The target is the sulfurtransferase TusA family protein from Oceanirhabdus.

Target sequence: MIQVDARGLACPQPIMKARDIIAENPQEFEIIVDTGAPKTNVPRFIKRSGYKVELIEKEDEVTIIARR

The binder is a nanobody, and this is its starting sequence: QVQLQESGGGLVQAGGSLRLSCAASGRTSSILAMGWFRKAPGKEREFVAAINWRSGRTYYADSVKGRFAFSRDNAKNTVYLQMNSLKPEDTAVYYCVATTRTRIDISDPSSYNYWGQGTQVTVSS

The two are predicted to dock like this:
């Protein structure tokens, strides 16, 4: 299981982190992002890449769990 | 840095239970995952269980799923491993581990930059 903390990164870095993980072709991974634009944009990108996505939301952060 | 103190190991008969504890101290605010690995004589270190510190999700090796339960006490920076239905093949030194790295593979021992001294678990038949 790959886990990445992408909090505190400026656009487009959270999406680029997800892209780099996906290029390794994992069956599953987790990535943590800040709330706001990454909460919407990063899961959308991951879904378009062929993963099912589950979100665990907290006040200031979202953990995105990706599986295929 | 981070210091890890394990406790709770011992000798138990097959079918029995033990609860391992690991207390983290020092610069613990940067911990992103904690877990347990084990080393039996003649074997490589084996992933047992881990928790993603932010999400609270737990992960288990297939060999322990349904028998071991990982939990934590955030107020004490302590994790626990409840080991039930123990088998002789569970005999090993169990290491508490933690990482502050922002990218890891949770089942890879090289992902963890902090290791406890280990606690012996011996399961007799």
């Amino acid at each position: 299981m790959i886990q990445v903390d992408a909090r505190g990164l400026a656009c487009p870095q959270p999406i680029m982190k997800a892209r780099d993980i996906i290029a390794e072709n994992p069956q599953e991974f987790e990535i943590i992002v800040d709330t706001g634009a990454p909460k919407t944009n990063v899961p959308r990108f991951i879904k378009r890449s062929g993963y099912k996505v589950e979100l665990i939301e907290k006040e200031d952060e979202v953990t995105i769990i990706a599986r295929r | 840095q981070v210091q890890l103190q394990e406790s709770g190991g011992g000798l138990v008969q097959a079918g029995g239970s033990l609860r391992l504890s690991c207390a983290a101290s020092g610069r613990t605010s940067s911990i992103l995952a904690m877990g347990w690995f084990r080393k039996a004589p003649g074997k490589e270190r084996e992933f047992v269980a881990a928790i993603n510190w932010r999400s609270g999700r737990t992960y288990y090796a297939d060999s322990v799923k349904g028998r071991f339960a990982f939990s934590r006490d955030n107020a004490k920076n302590t994790v626990y491993l409840q080991m039930n239905s123990l088998k002789p093949e569970d005999t090993a030194v169990y290491y508490c581990v933690a990482t502050t790295r922002t990218r890891i593979d949770i089942s890879d021992p090289s992902s963890y930059n902090y290791w406890g001294q280990g606690t012996q678990v011996t399961v007799s038949s």

Every structure and every binding outcome below comes from computation, with no laboratory measurement behind any of it. Residues are numbered sequentially along each chain as shown, not by an antibody scheme.

The first candidate carries the substitution G56D, in CDR2 of the binder. It is a better predicted binder than the starting design, so it becomes the reference. G56 has no steady contact with the target, whereas D56 forms a salt bridge with the target's K58. Nearby, the binder's Y59 gains a hydrogen bond to target Q3, while N52 loses one to target E30 and I104 no longer packs against Q3. An acid facing a lysine is a plausible source of the gain, though the other contacts shift too.

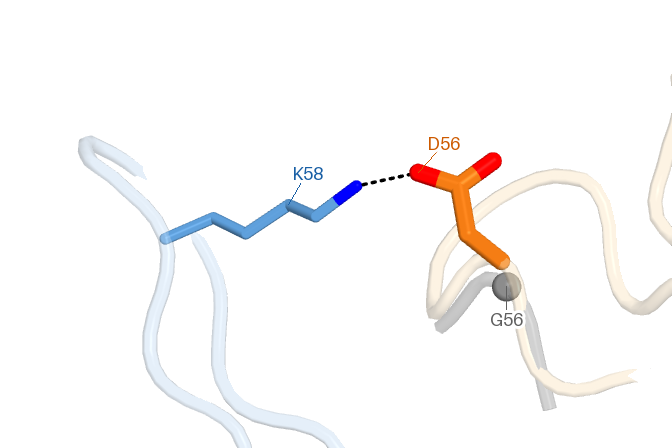
Close-up of G56D, with the old side chain in gray, the new one in orange and target residue K58 in blue. Dashes in these pictures mark polar contacts in a single prediction; the text follows the consensus of the predictions, so the two can differ.

Next come I106L + S110E, both in CDR3 and both made on the G56D reference. Together they are expected to hurt binding, and the reference stays. I106 pairs backbone to backbone with the target's M1 and packs on its Q3. L106 keeps that pairing and touches both M1 and Q3, so the local contacts look no worse. Residue 110 reaches nothing on the target, either as serine or as glutamate. Y59 does lose its hydrogen bond to Q3, but N52 and I104 gain contacts, so the contact list doesn't really explain the drop, and neither substitution can be blamed separately.

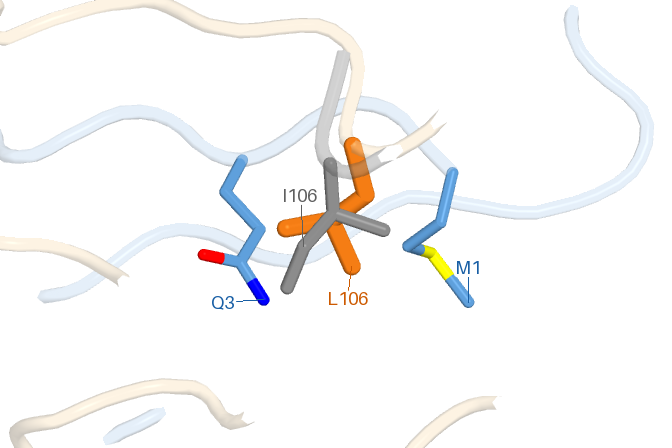
Close-up of I106L, with target residues M1 and Q3.

T102Y changes a CDR3 residue at the edge of the contact with target D5. This candidate is a poorer predicted binder than the reference, which is unchanged. T102 both packs on D5 and shares a backbone-to-backbone hydrogen bond with it. Y102 keeps the backbone bond, which doesn't depend on the side chain, but loses the packing. N52 picks up some packing on Q3, evidently not enough to compensate. The likely reading is that the bulky ring fits less well beside D5 than the small threonine does.

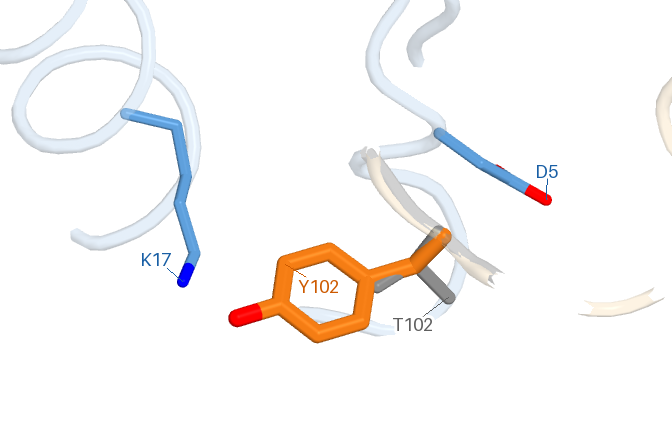
Close-up of T102Y, with target residues D5 and K17.

I106F returns to position 106, this time with a single substitution. The predicted loss is large, and the reference stands. F106 still makes the backbone hydrogen bond to target M1, and its ring packs on M1 and Q3, so it isn't short of contacts of its own. The losses are elsewhere: R54 stops packing on the target's R7, D56 gives up its salt bridge with K58, and Y59 drops its hydrogen bond to Q3. Some contacts appear in exchange, including one from N52 to E30. Probably the larger side chain is accommodated only by disturbing its neighbors.

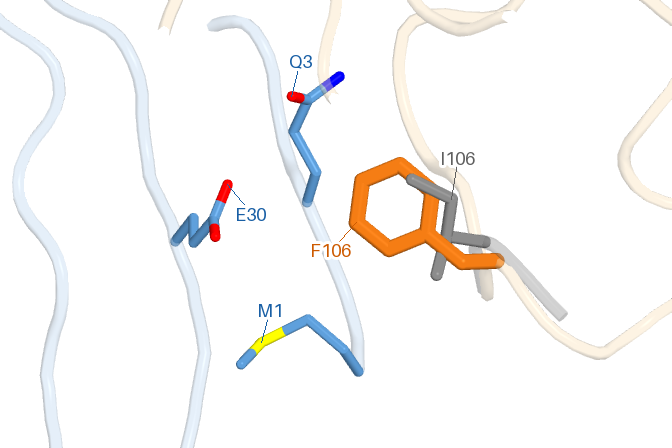
Close-up of I106F, with target residues M1, Q3 and E30.

I104S swaps a greasy CDR3 side chain for a small polar one. Predicted binding is about level with the reference, which is kept. I104 meets the target through a backbone-to-backbone hydrogen bond with Q3, and S104 makes the same bond. Around it, contacts trade places: N52 gains a hydrogen bond to E30, Y59 loses one to Q3, and I106 shifts its packing from Q3 to M1. Since the backbone does the work at 104, it makes sense that the side chain matters little.

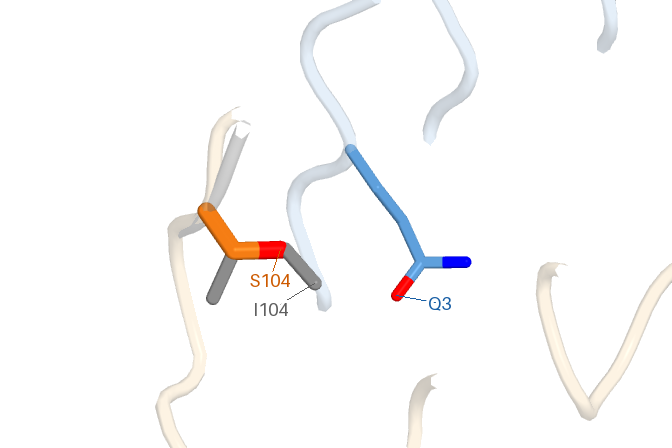
Close-up of I104S, with target residue Q3.

D56S + R103Y pairs a CDR2 substitution with one in CDR3. The pair is expected to hurt, so the reference doesn't move. At 56, the salt bridge with target K58 disappears and serine finds no steady partner. At 103, arginine packs on the target's V4 and forms a salt bridge with E24; tyrosine packs on I2 and V4 but cannot replace the charge pairing. R54 also loses packing on R7 and E61. Two salt bridges lost at once could well explain the decline, but this candidate can't say how much each position contributes.

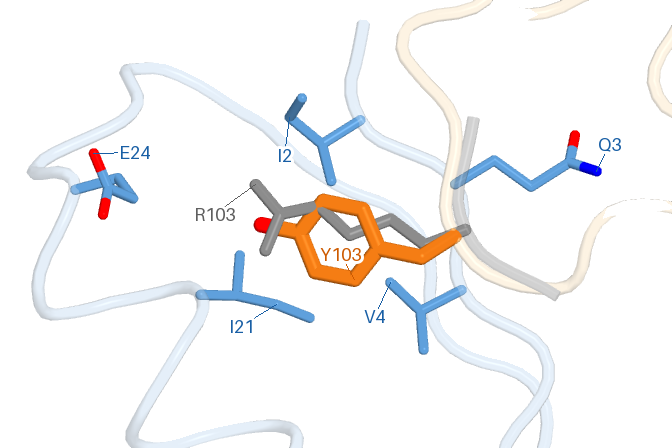
Close-up of R103Y, with target residues I2, Q3, V4, I21 and E24.

L32F is a substitution in CDR1, still on the G56D reference. The result is a better predicted binder, and the design with G56D + L32F is now the reference. L32 only grazes the target's Q3, D5 and I32. F32 packs properly on all three and reaches V4 as well, while Y59 also comes to pack on Q3. The simplest inference is that a larger, flat, nonpolar ring covers a patch that leucine leaves partly open.

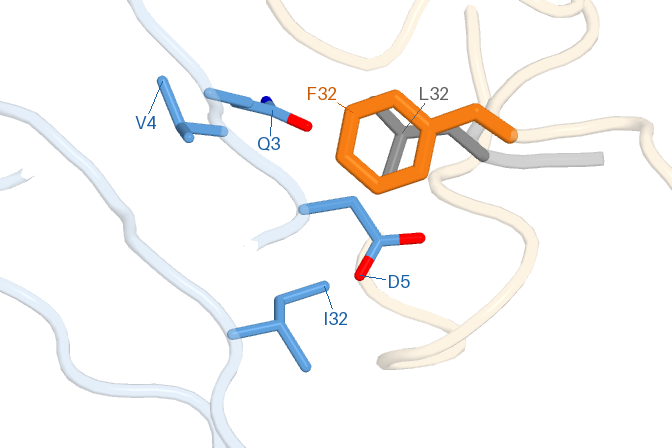
Close-up of L32F, with target residues Q3, V4, D5 and I32.

F32Y keeps the aromatic ring at that position and adds a hydroxyl. This candidate is a far poorer predicted binder, and F32 remains in the reference. On paper Y32 looks busy: it packs on target residues Q3, D5 and I32, and its side chain hydrogen-bonds to the backbone of V4 and D5. What it gives up is the packing on V4. The added polarity may cost more in this snug, largely greasy contact than the new hydrogen bonds return, a reminder that counting hydrogen bonds can mislead.

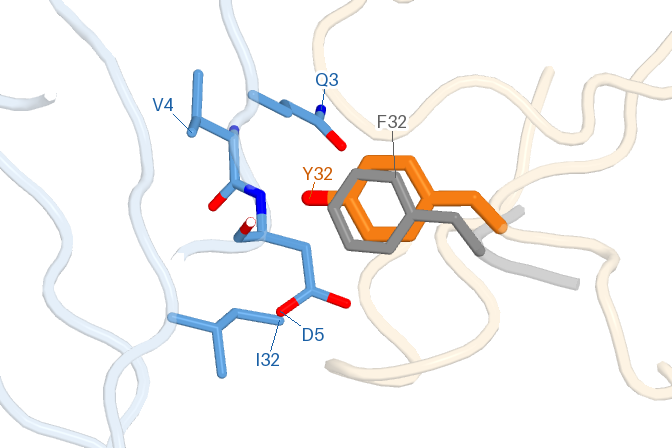
Close-up of F32Y, with target residues Q3, V4, D5 and I32.

D105W replaces an acidic CDR3 residue with a large aromatic one. Binding is predicted to weaken, and the reference holds. The side chain of D105 hydrogen-bonds to the backbone of the target's M1. W105 loses that bond and packs on M1 and I2 instead, with R103 also gaining packing on I2. More nonpolar contact doesn't make up the difference here, which suggests that the acid's hydrogen bond is worth more than the extra surface.

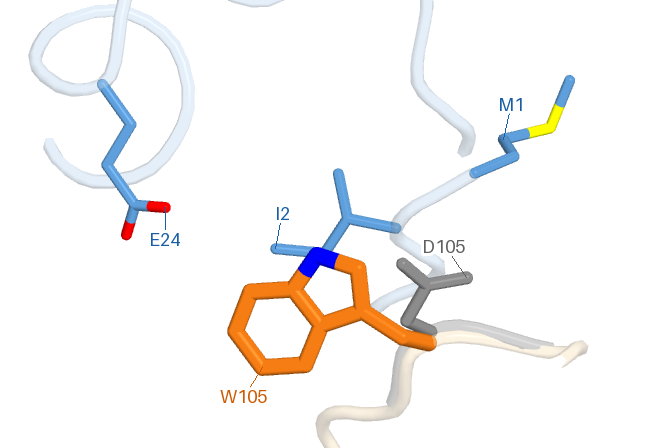
Close-up of D105W, with target residues M1, I2 and E24.

T102E puts an acid at the CDR3 position facing target D5. It is expected to hurt, leaving the reference as it is. E102 retains the backbone-to-backbone hydrogen bond with D5 but not the packing that T102 provides, the same pattern of contacts as T102Y. Here there is an added problem: glutamate and aspartate are both negatively charged, so they likely repel each other.

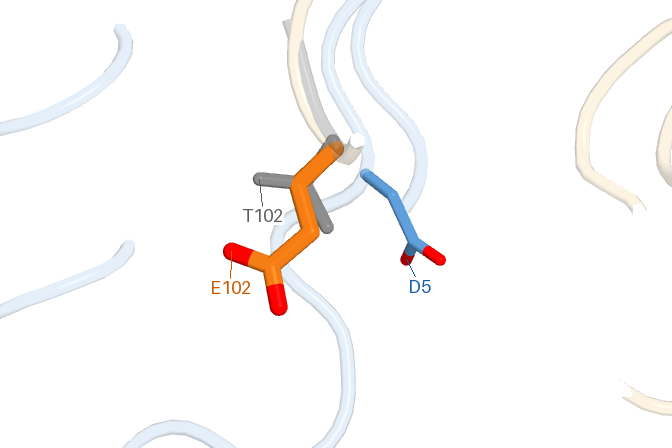
Close-up of T102E, with target residue D5.

S55D changes a small CDR2 residue that packs on the target's T63. The predicted penalty is large, and the reference keeps S55. D55 merely brushes T63 and K58, without forming a salt bridge to that lysine. The damage spreads as well: D56 loses its own salt bridge with K58, F32 its packing on V4, and R57 its packing on I65. A bigger, charged side chain probably doesn't fit where serine sits closely against the target.

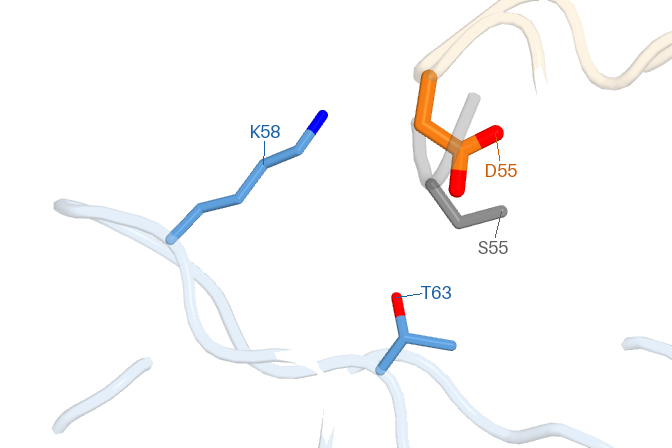
Close-up of S55D, with target residues K58 and T63.

D105Y tests another aromatic side chain at CDR3 position 105. It too makes a poorer predicted binder, so D105 stays in the reference. Y105 packs on the target's I2 and hydrogen-bonds to E24, but the bond from the side chain of D105 to the backbone of M1 is gone. As with tryptophan, new contacts fail to offset that loss, which again hints that the acid group is what counts.

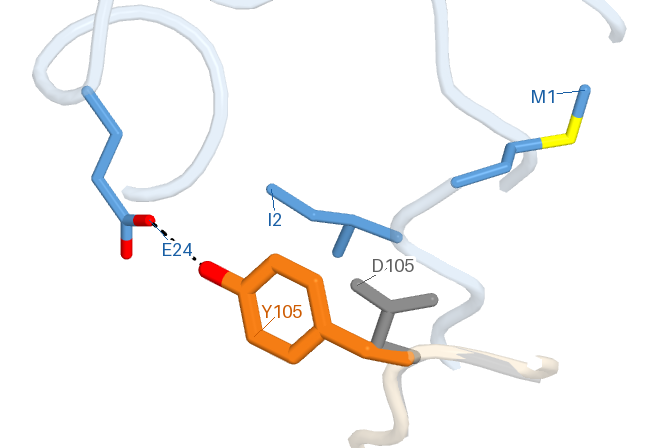
Close-up of D105Y, with target residues M1, I2 and E24.

D105E holds the negative charge at 105 and lengthens the side chain. Predicted binding comes out about even, and the reference is retained. E105 still hydrogen-bonds to the backbone of target M1, adds a similar bond to the backbone of I2, and packs on M1. Keeping the acid keeps the predicted binding, in contrast to both aromatics, although the additional contacts bring no clear benefit.

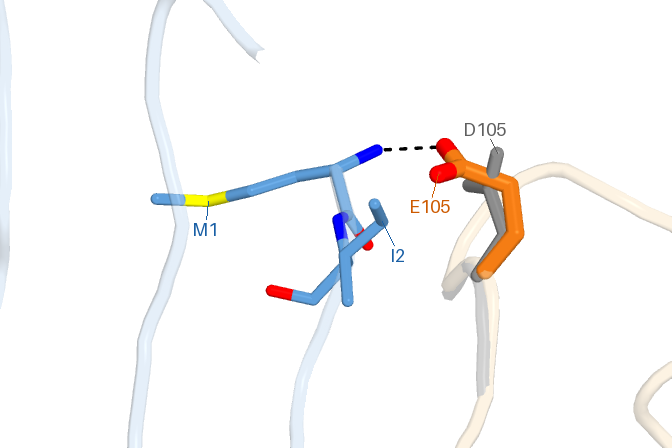
Close-up of D105E, with target residues M1 and I2.

D56N removes the charge from the CDR2 residue near target K58 while barely changing its size. There is no real change in predicted binding, and D56 is carried forward. The salt bridge is lost, and N56 has only a glancing contact with K58. That tempers the obvious explanation for G56D: if the neutral asparagine does as well, the salt bridge is probably not the whole source of that gain. Having a polar side chain here may matter as much as having a charged one.

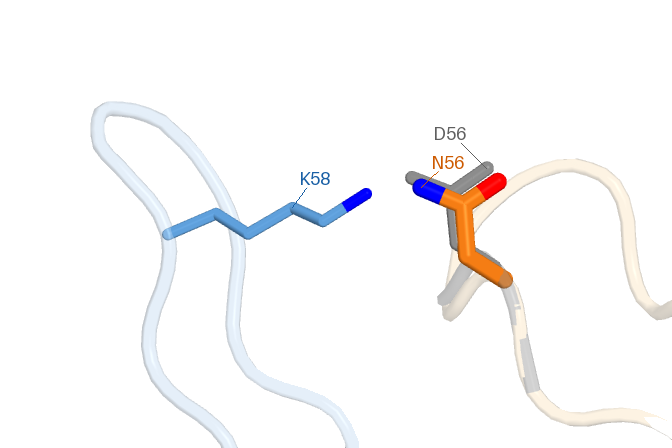
Close-up of D56N, with target residue K58.

R54Q neutralizes an arginine in the middle of CDR2's contact. The candidate is expected to bind less well, and the reference retains R54. That arginine packs on the target's R7, I32 and E61, forms a salt bridge with E61, and bonds through its backbone to K58, though it also sits close to the like-charged R7. Q54 keeps the backbone bond and the packing on R7 and I32, and gains a hydrogen bond to R7. It loses both contacts with E61, and that is the likeliest reason for the drop.

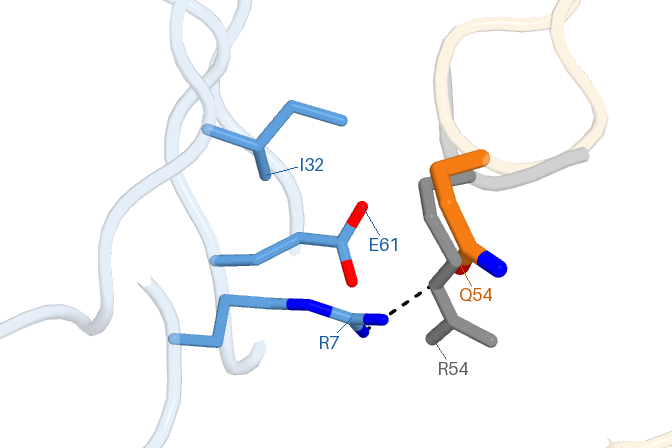
Close-up of R54Q, with target residues R7, I32 and E61.

R103Q + I106L combines two CDR3 substitutions. Together they make a far poorer predicted binder, and the reference is untouched. Q103 still packs on target V4 but loses the salt bridge with E24. L106 keeps its backbone bond to M1 and packs on M1 and Q3. Meanwhile Y59 loses both its hydrogen bond to Q3 and its packing there. The missing charge pair at E24 is a reasonable suspect, yet the two changes aren't separated, so the blame stays shared.

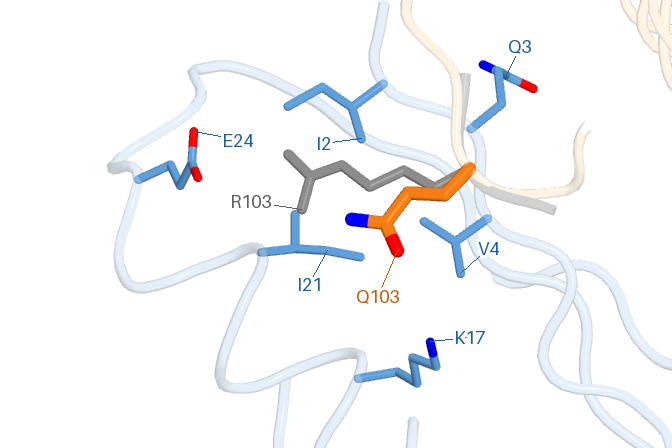
Close-up of R103Q, with target residues I2, Q3, V4, K17, I21 and E24.

Y59T trims a large CDR2 side chain down to a small one. The prediction is roughly a tie, and Y59 stays in the reference. Tyrosine packs on the target's M1 and Q3 and hydrogen-bonds to Q3 and E30; threonine scarcely contacts Q3 and does nothing else. I104 gains packing on Q3, which may offset part of the loss. Either way, the hydrogen bonds from Y59 seem to be worth less than they look.

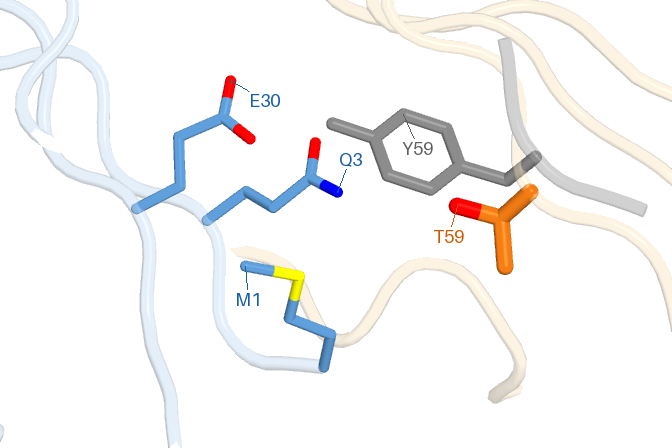
Close-up of Y59T, with target residues M1, Q3 and E30.

R54I + Y59F makes two CDR2 side chains less polar at once. This is a better predicted binder, and it becomes the reference, now carrying all four substitutions G56D + L32F + R54I + Y59F. I54 gives up the salt bridge with target E61, but it still packs on R7, I32 and E61, keeps the backbone bond to K58, and no longer places a positive charge beside R7. F59 loses the hydrogen bonds to Q3 and E30 but still packs on M1 and Q3. Nonpolar side chains that preserve the packing probably suit this surface, though the gain belongs to the pair and can't be divided between them.

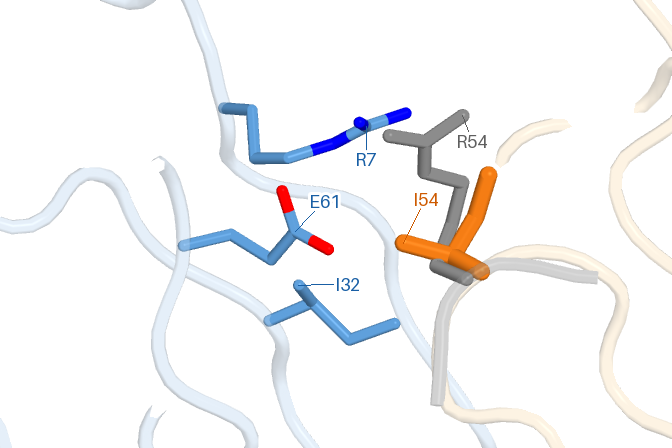
Close-up of R54I, with target residues R7, I32 and E61.

That last reference is the best design overall, predicted to bind far better than the starting nanobody, with a confidently modelled interface: QVQLQESGGGLVQAGGSLRLSCAASGRTSSIFAMGWFRKAPGKEREFVAAINWISDRTFYADSVKGRFAFSRDNAKNTVYLQMNSLKPEDTAVYYCVATTRTRIDISDPSSYNYWGQGTQVTVSS

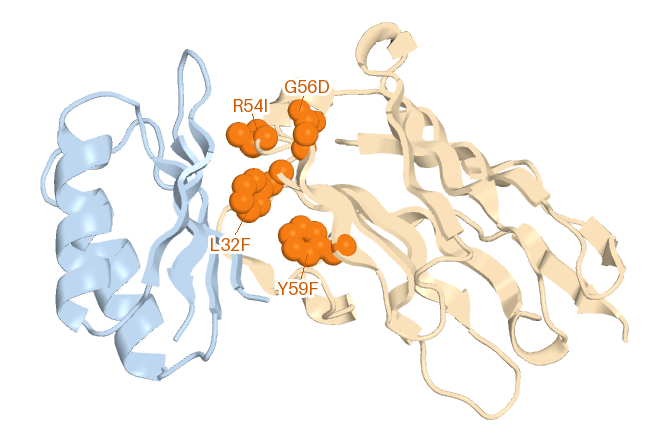
The whole final complex, with the target in pale blue, the binder in pale orange, and the side chains that differ from the start as orange spheres.

So what does this target want from a binder? The predictions favor a CDR3 that runs along the target's M1 to D5 stretch, with the backbones of T102, I104 and I106 bonding to D5, Q3 and M1. Along that stretch, keep 102 small, since tyrosine and glutamate both look worse. Position 104 tolerates serine. At 105 use an acid, aspartate or glutamate, because tryptophan and tyrosine both lose ground. Isoleucine is the safe choice at 106: phenylalanine is clearly disfavored, while leucine appears only in weaker pairs and is never tested alone. Arginine at 103 probably earns its place through E24, but both replacements came with another substitution, so that remains a suspicion.

From CDR1, the predictions favor phenylalanine at 32, packed over Q3, V4, D5 and I32, and they disfavor tyrosine there. In CDR2, keep 55 small; aspartate is strongly disfavored. At 56, aspartate and asparagine look equally good, and aspartate is better than the original glycine. At 54, a side chain that keeps its packing on E61 seems to matter, and isoleucine does that where glutamine does not. Phenylalanine works at 59 alongside it, though threonine's tie with tyrosine suggests this position is forgiving. N52 and R57 hydrogen-bond to Q3 and pair with E30 respectively in the final model, but neither was varied, so their importance is untested.

The broader lesson is to match the side chain to its immediate surroundings. What to avoid is extra bulk or charge where the fit is already close, and polar groups added to a greasy contact merely to collect another hydrogen bond.